# Changing a nanobody against a bacterial gamma carbonic anhydrase family protein

Target sequence: MLLSHVGRSPRIEPSAYVAPTATVCGDVVIGAKCRIMHGASIVAEGGQIEIGECCIIMENAVVRSTGRHSTRIGSHCLVGPNAHLVGCVVEDEVFIATGAAIFHGARRR

Starting nanobody binder, numbered sequentially along its chain: QVQLVETGGGLVQAGGSLRLSCAASGNISSIDAMGWFRQAPGKQRELVAAIFSDGSIDYADSVKGRFTISRDNTKGSVYLQMNSLKPEDTAVYYCAAAVEVGPDDYEDYWGRGTQVTVSS

Computed backbone of the complex, before any changes:
Amino acid sequence: MLLSHVGRSPRIEPSAYVAPTATVCGDVVIGAKCRIMHGASIVAEGGQIEIGECCIIMENAVVRSTGRHSTRIGSHCLVGPNAHLVGCVVEDEVFIATGAAIFHGARRR
Amino acid sequence: QVQLVETGGGLVQAGGSLRLSCAASGNISSIDAMGWFRQAPGKQRELVAAIFSDGSIDYADSVKGRFTISRDNTKGSVYLQMNSLKPEDTAVYYCAAAVEVGPDDYEDYWGRGTQVTVSS
């Protein structure tokens, strides 16, 4: 389900998959060949969310930005089920555990 | 720290099978998820299959139905059974582990890789 927030809408490459039960809301950029899985929630509350190409955001993962912190995820990342990423930077080719909590100011390489 | 060693790669004819194994050592109890990624010449490393502590499994679309991932949590081992191999599966295959060393301390570790070559 794709939603606008404060006049900004998701921009998603055509080759990306967004599950019917996933929510993508606000200023979100999703690169080519990404898979946004069932129940995942990608919500830009204030800052931008940018996800590179070929990323997998697994079931029920939460990716958020805040007014103070944008969120960036590089290319070829695997974000585990129920992970919770808010206002952080994840570099390319990162494998993130189930239920990982990575919050504002954090940088994963 | 976790160290990962892949075995089982090699040369195989199209349509054939291989079984990859990965042994973890070090702080095995910290491992949440393990998986296999591959890198063909000139490409970035891409997911093949991953298995997580909650039992979730994810396969790349290109291997679904042909590859099977399994793990032995007590030994910190992960396996990839590769059937119906195609030349497009030719790559260096990397074992990876996603670990949790503390509430806000998450890292990933990667093996050195094993070459899989599928001839037509």
């Amino acid at each position: 389900m794709l939603l606008s927030h404060v006049g900004r809408s998701p921009r998603i490459e055509p080759s990306a998959y967004v599950a019917p039960t996933a929510t993508v809301c606000g200023d979100v950029v999703i690169g080519a060949k990404c898979r946004i899985m069932h129940g995942a929630s990608i919500v830009a509350e204030g800052g931008q969310i940018e996800i590179g190409e070929c990323c997998i955001i697994m079931e029920n993962a939460v990716v958020r930005s805040t007014g103070r912190h944008s969120t960036r995820i590089g290319s070829h990342c695997l974000v585990g089920p129920n992970a919770h990423l808010v206002g952080c930077v994840v570099e390319d080719e990162v494998f993130i555990a189930t239920g990982a909590a990575i919050f504002h100011g954090a940088r994963r390489r | 720290q976790v160290q990962l060693v892949e075995t089982g790669g090699g040369l195989v004819q199209a349509g054939g099978s291989l079984r990859l194994s990965c042994a973890a050592s070090g702080n095995i109890s910290s491992i949440d998820a393990m998986g296999w990624f591959r890198q063909a010449p000139g490409k970035q490393r891409e997911l093949v299959a991953a298995i997580f502590s909650d039992g979730s499994i994810d396969y790349a679309d290109s291997v679904k139905g042909r590859f099977t991932i399994s793990r032995d949590n007590t030994k910190g081992s992960v396996y990839l059974q590769m059937n119906s191999l195609k030349p497009e599966d030719t790559a260096v295959y990397y074992c990876a582990a996603a670990v949790e060393v503390g509430p806000d301390d998450y890292e990933d570790y990667w093996g050195r890789g094993t070459q899989v070559t599928v001839s037509s």

All structures and shifts in binding here are computed predictions, not measurements.

## Round 1: G35A, D54L, Y106E

The starting binder is the reference, the best design so far. Its G35 (CDR1) grazes target F95, D54 (CDR2) rests on target T98, and Y106 (CDR3) lies against target A100 with a backbone hydrogen bond to target R108. Do these changes make it stick better?

Prediction: No, binding is much worse. The variant cannot be placed reliably. Trading an aromatic ring for a charge beside nonpolar A100 may contribute.

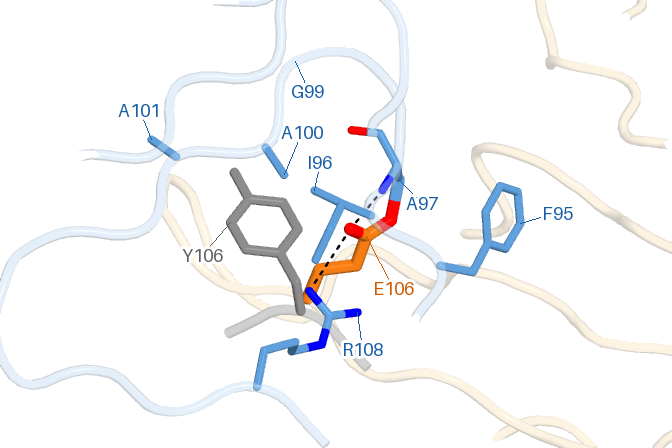
Y106E near target F95, A100 and R108, with the old side chain gray, the new one orange and target residues blue. Only one of the repeated predictions is pictured each time, with dashes for its possible hydrogen bonds; the text counts only contacts that most of the models share.

## Round 2: A33W, Y106F, D108W

Binder A33 (CDR1) and D108 (CDR3) both touch target F95, and D108 hydrogen-bonds to its backbone. Y106 meets target A100 and R108. Do these changes hurt binding?

Prediction: Yes, badly. No dependable complex emerges. Two tryptophans may crowd F95, though neither is tested alone.

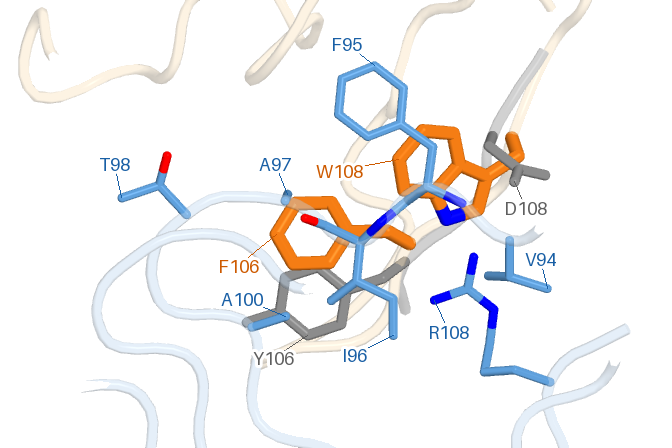
D108W and Y106F overlaid on the reference pose near target F95, A100 and R108.

## Round 3: A98G, Y106W, D108I

In CDR3, A98 sits against target F95 and A97, Y106 against target A100, and D108 bonds to the F95 backbone. Should we worry about replacing all three?

Prediction: Yes, binding should worsen sharply. The binding mode becomes uncertain. Glycine removes a packing methyl group and isoleucine cannot make aspartate's hydrogen bond, so either could matter.

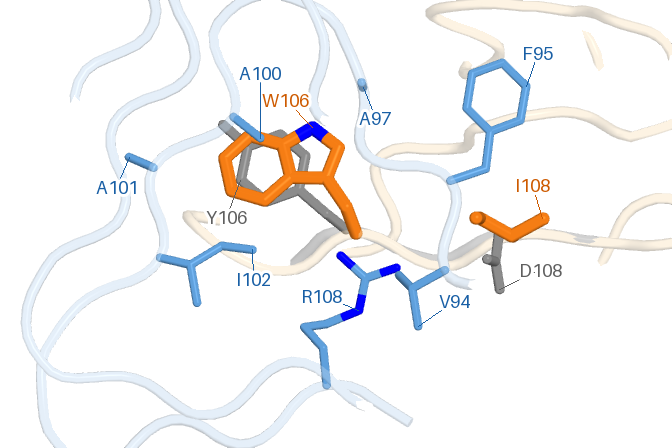
D108I and Y106W overlaid on the reference pose near target F95, A100 and R108.

## Round 4: D54S, Y106W

Binder D54 leans on target T98, while Y106 meets target A100 and R108. Is binding enhanced in this variant?

Prediction: No, it is diminished. W106 keeps the backbone bond and spreads across target V94 through A97, A100 and I102. However, S54 has no lasting contact, binder A50 leaves target F95, and binder D58 leaves target M58. These CDR2 losses may outweigh the larger ring's reach.

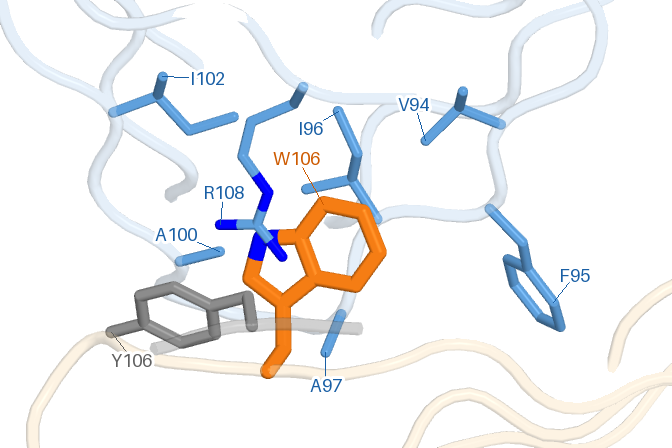
Y106W among target V94, F95, I96, I102 and R108.

## Round 5: G35Y, A50V, F52Y

Binder G35 and A50 (CDR2) adjoin target F95. F52 (CDR2) covers a largely nonpolar patch of target M58, L78, G80, P81 and F95. Do these changes strengthen, weaken or preserve binding?

Prediction: They weaken it greatly. No trustworthy arrangement is found. Every change adds bulk around F95, where room may be scarce.

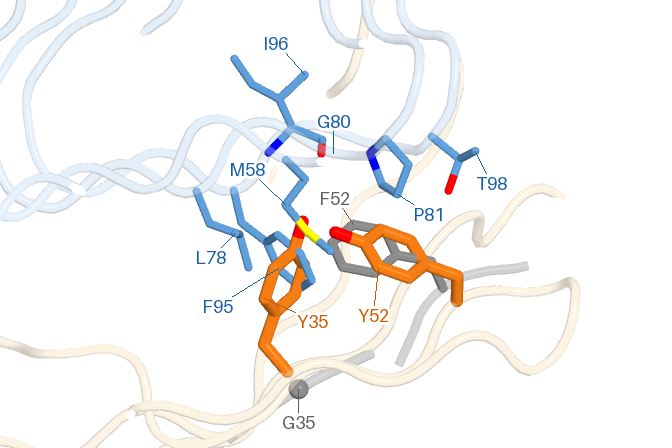
F52Y and G35Y overlaid on the reference pose near target M58, L78 and F95.

## Round 6: D32Y, A33P

In CDR1, D32 touches target A97 and hydrogen-bonds to T98, including its backbone. A33 touches target F95. Does binding go down after these changes?

Prediction: Yes, a long way. The binder's position is unresolved. Tyrosine probably cannot reproduce the short aspartate's bonds, and proline may distort the loop.

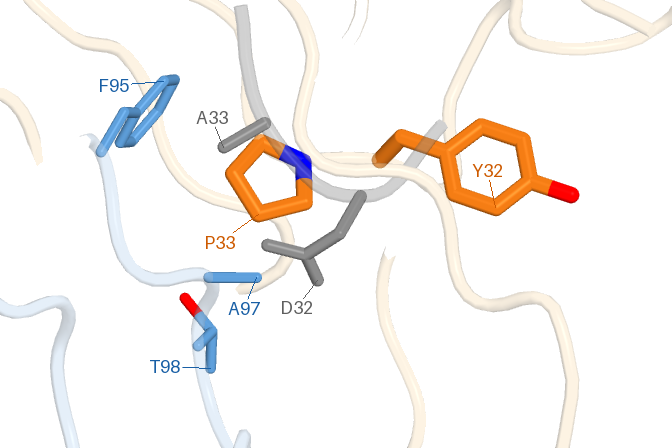
D32Y and A33P beside target F95, A97 and T98.

## Round 7: F52L, Y59E, E107Q

Binder F52 spans the patch from target M58 to F95. Y59 (CDR2) and E107 (CDR3) only brush target R35 and R108, respectively. Does this variant hold the target better?

Prediction: No, far less well. Its placement is unreliable. Leucine plausibly covers less of the patch than a flat ring, although the other changes could share the blame.

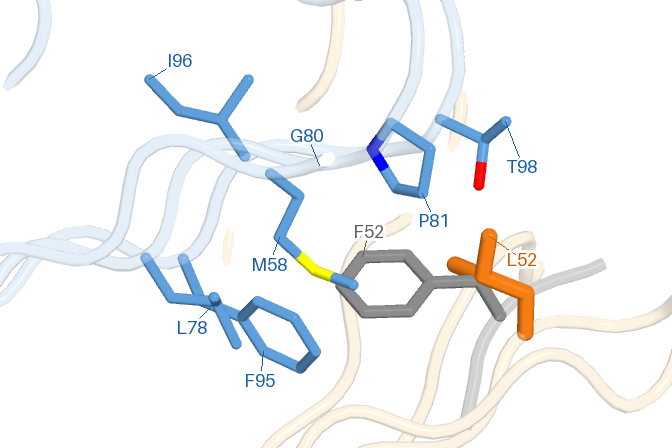
F52L overlaid on the reference pose near target M58, L78, P81 and F95.

## Round 8: S53N, S56T

In CDR2, S53 skims target T98, and S56 skims target M58 and P81. Do these changes harm binding?

Prediction: Yes, they harm it. T56 settles against P81, while N53 finds no consistent partner. The contacts do not explain the decline.

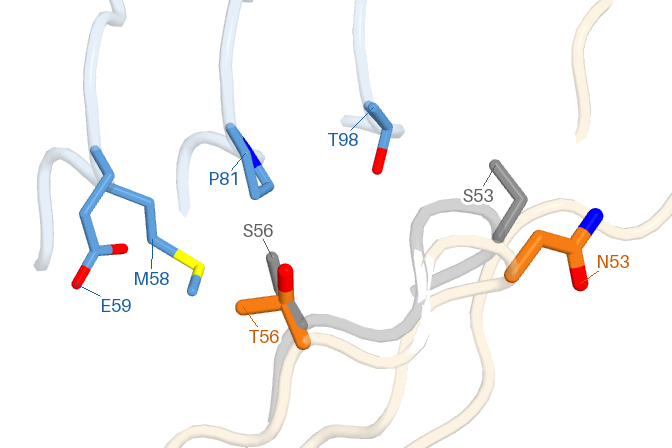
S56T and S53N near target M58, P81 and T98.

## Round 9: A50V, D54S

Binder A50 touches target F95, and D54 touches target T98. Might this pair wreck binding?

Prediction: Yes, a severe loss is expected. The model settles on no convincing complex. D54S leaves a plausible complex in round 4, so suspicion falls on branched valine crowding F95, though the accompanying changes differ.

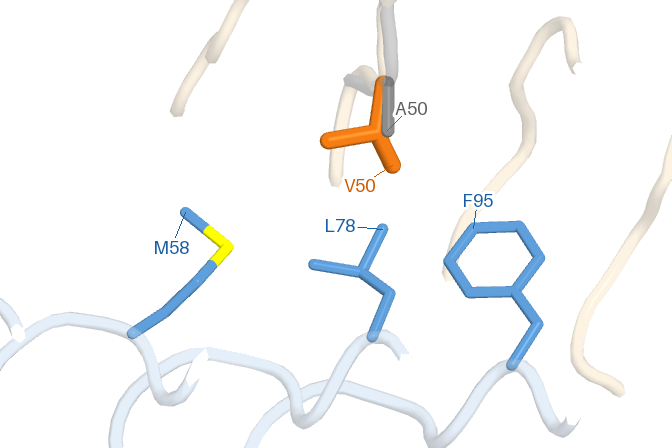
A50V overlaid on the reference pose near target M58, L78 and F95.

## Round 10: D58L, A98V, Y106F

Binder D58 (CDR2) forms a salt bridge with target R35 and touches target M58. A98 meets target F95 and A97, and Y106 meets target A100 and R108. Do these changes enhance binding?

Prediction: No, it is greatly diminished. L58 trades the salt bridge for contact with target I56 and L78, V98 keeps its partners, and F106 touches target A97 and A100 without the R108 bond. Binder D108 loses its bond to F95, and D32 its packing against T98. Larger side chains may be nudging the binder out of position.

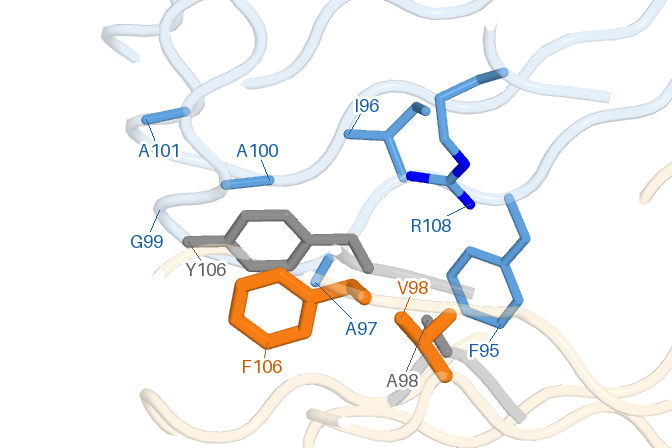
Y106F and A98V near target F95, A97 and A100.

## Round 11: D58Y, A98F

Binder D58 pairs with target R35, and A98 nestles against target F95 and A97. Do aromatic rings here strengthen, weaken or preserve binding?

Prediction: They weaken it considerably. No firm docking position emerges. Phenylalanine may be too large for a space that alanine already fills.

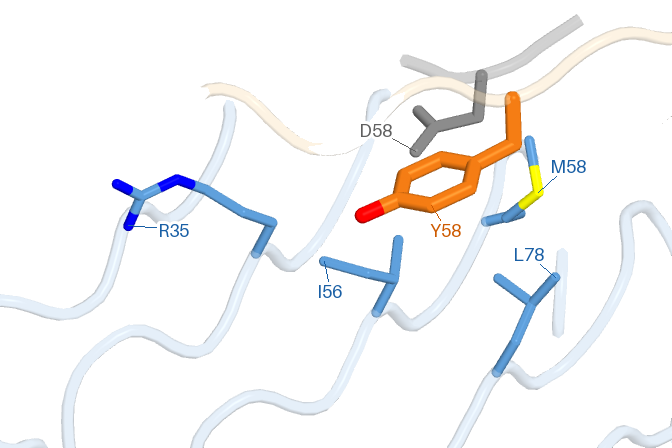
D58Y near target R35, I56, M58 and L78.

## Round 12: A50M, D58K

Binder A50 borders target F95, while D58 offsets the charge of target R35. Does binding fall with these changes?

Prediction: Yes, steeply. The complex is too uncertain to read. Lysine would bring a positive charge toward R35, and methionine may overfill the space by F95.

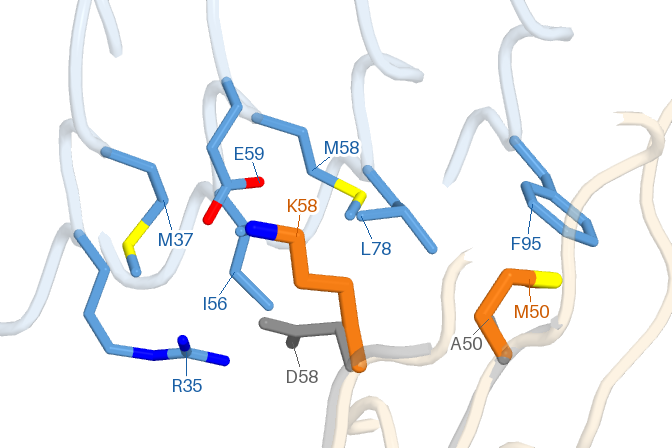
D58K and A50M overlaid on the reference pose near target R35, M58 and F95.

## Round 13: A50L, A96I, A97M

Binder A50 and A96 (CDR3) press against target F95, and binder A97 (CDR3) lightly touches it. Do larger nonpolar side chains improve the grip?

Prediction: No, it is much poorer. The variant has no credible placement. As with the other enlargements at 50, the likely problem is space, even though the chemistry suits a phenyl ring.

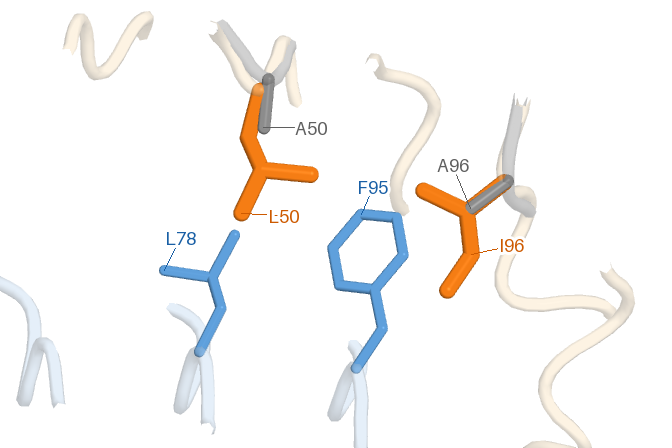
A50L and A96I overlaid on the reference pose near target L78 and F95.

## Round 14: S53D, A97V

Binder S53 has only a glancing contact with target T98, as binder A97 does with target F95. Do these changes hurt binding?

Prediction: Yes, heavily. The model cannot position the binder with confidence. Such faint original contacts do not explain this, and altered loop shape is one possibility.

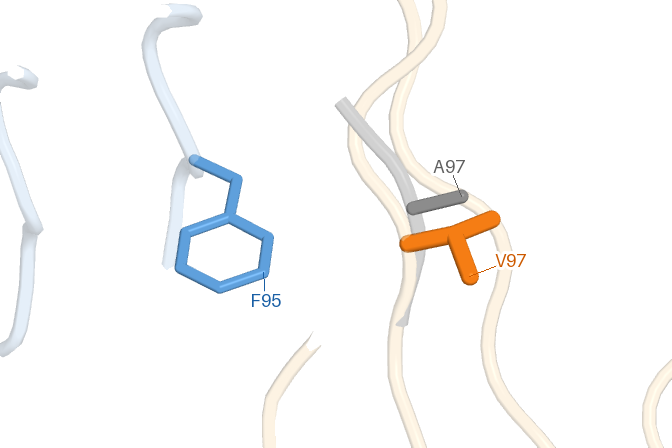
A97V beside target F95.

## Round 15: F52Y, D58A, A98V

Binder F52 covers the patch around target L78, D58 bridges to target R35, and A98 adjoins target F95 and A97. Are these changes cause for concern?

Prediction: Yes, binding should worsen markedly. Y52 adds a hydrogen bond to the target I96 backbone, A58 touches target I56 and M58, and binder D61 takes over the R35 salt bridge. V98 keeps its partners, but binder D108 lets go of F95. D108 also loses its bond in round 10, which points to the shared A98V without isolating it.

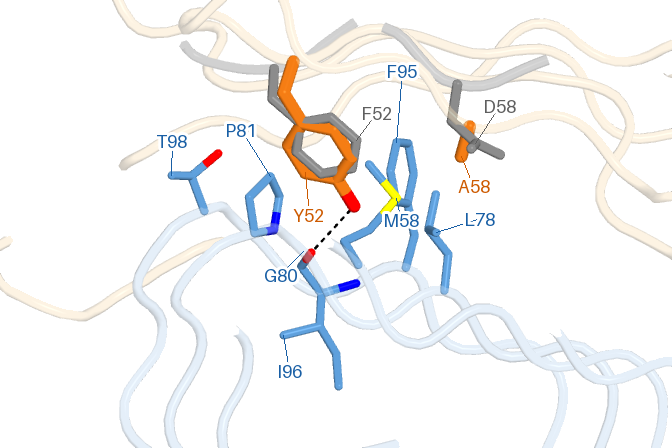
F52Y and D58A near target M58, L78, F95 and I96.

## Round 16: D58A, Y106F

Binder D58 meets target R35 and M58. Y106 meets target A100 and bonds through its backbone to target R108. Is binding enhanced by this pair?

Prediction: Yes, it is enhanced, and this variant becomes the reference. A58 gives up the salt bridge but still touches M58. F106 lies against target V94, I96, I102 and R108, and binder D104 gains hydrogen bonds to the backbone of target A101 and F103. Without its hydroxyl, the ring may suit this mostly nonpolar surface better. Both changes also appear in poorer variants, so their company evidently matters.

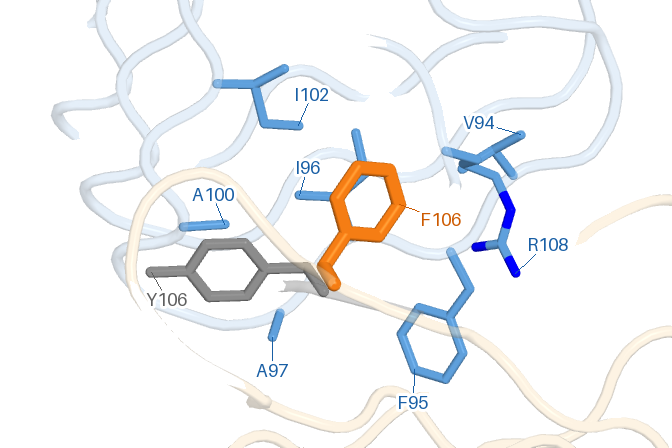
Y106F among target V94, I96, I102 and R108.

## Round 17: E100G, D105E

In CDR3 of the new reference, E100 grazes target A97 and T98, and D105 grazes target A101. Do these changes strengthen, weaken or preserve binding?

Prediction: They roughly preserve it, and the reference stays. G100 still brushes A97, while E105 makes no persistent contact. Both positions probably contribute little to the interface.

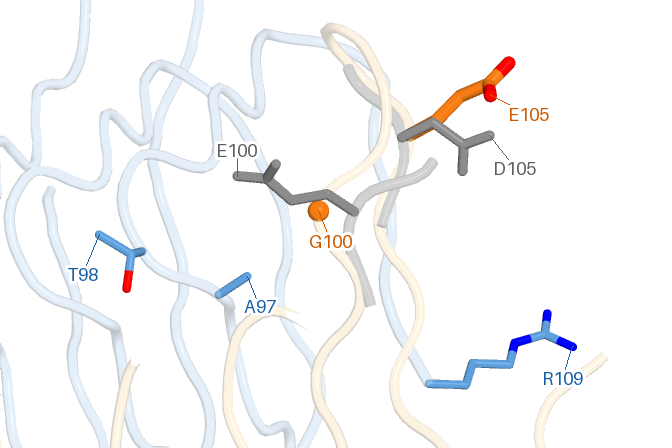
E100G and D105E near target A97, T98 and R109.

## Round 18: D104S, E107M, D108Y

In the reference's CDR3, D104 bonds to the backbone of target A101 and F103, and E107 skims target R108. D108 touches target F95, bonds to its backbone and forms a salt bridge with target R108. Does binding go down after these changes?

Prediction: No, it goes up, and all three are kept. S104 retains the A101 bond, touches target A100 and hydrogen-bonds to the target G99 backbone. M107 has no stable partner. Y108 lies along target F95, I96, A97 and R108 and bonds to the A97 backbone. Tyrosine's combination of ring and hydroxyl may outweigh the lost salt bridges at binder 108 and R45, but no change is isolated.

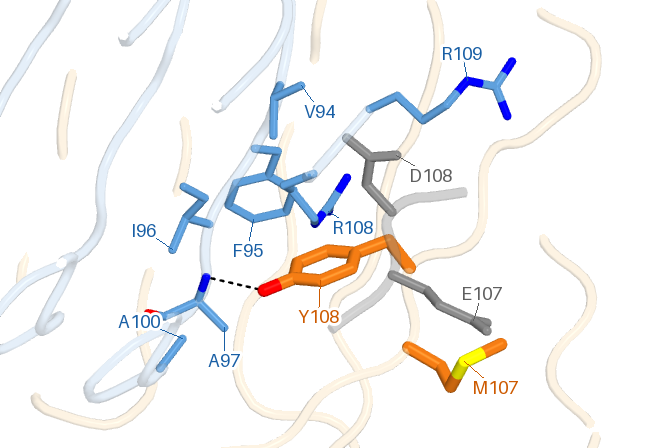
D108Y and E107M near target F95, I96, A97 and R108.

## The best design

The round 18 variant carries D58A, D104S, Y106F, E107M and D108Y. It is predicted to bind better than the start, with a confidently modelled interface.

Final sequence: QVQLVETGGGLVQAGGSLRLSCAASGNISSIDAMGWFRQAPGKQRELVAAIFSDGSIAYADSVKGRFTISRDNTKGSVYLQMNSLKPEDTAVYYCAAAVEVGPSDFMYYWGRGTQVTVSS

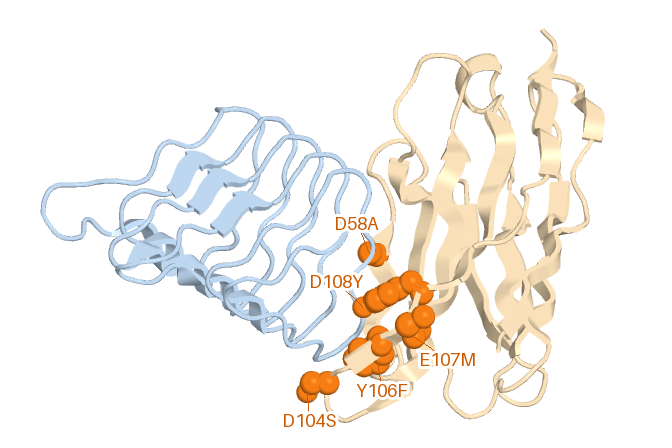
The final complex, with the target pale blue, the binder pale orange and side chains that differ from the start as orange spheres.

## What this target wants

The predictions favor a close fit around target F95, with alanines at binder 33, 50, 96 and 98 and glycine at 35. Every variant enlarging one of these fares far worse, always alongside other changes. They also favor F52 over the patch of target M58, L78 and P81, with binder F37 and L47 adding nonpolar contact.

Along target F95 to A101, the favored CDR3 combines a small polar S104, a nonpolar aromatic F106, and Y108, which both packs and hydrogen-bonds. Tryptophan or isoleucine at 108 appears only in poorer variants.

Polar anchors complete the modelled interface: binder D32 bonds to target T98, framework Q44 and R45 to target E93, and framework D61 pairs with target R35. Binder 58 can therefore be a simple alanine. The predictions discourage bulk or positive charge there, and above all they discourage crowding target F95 at the small positions around it.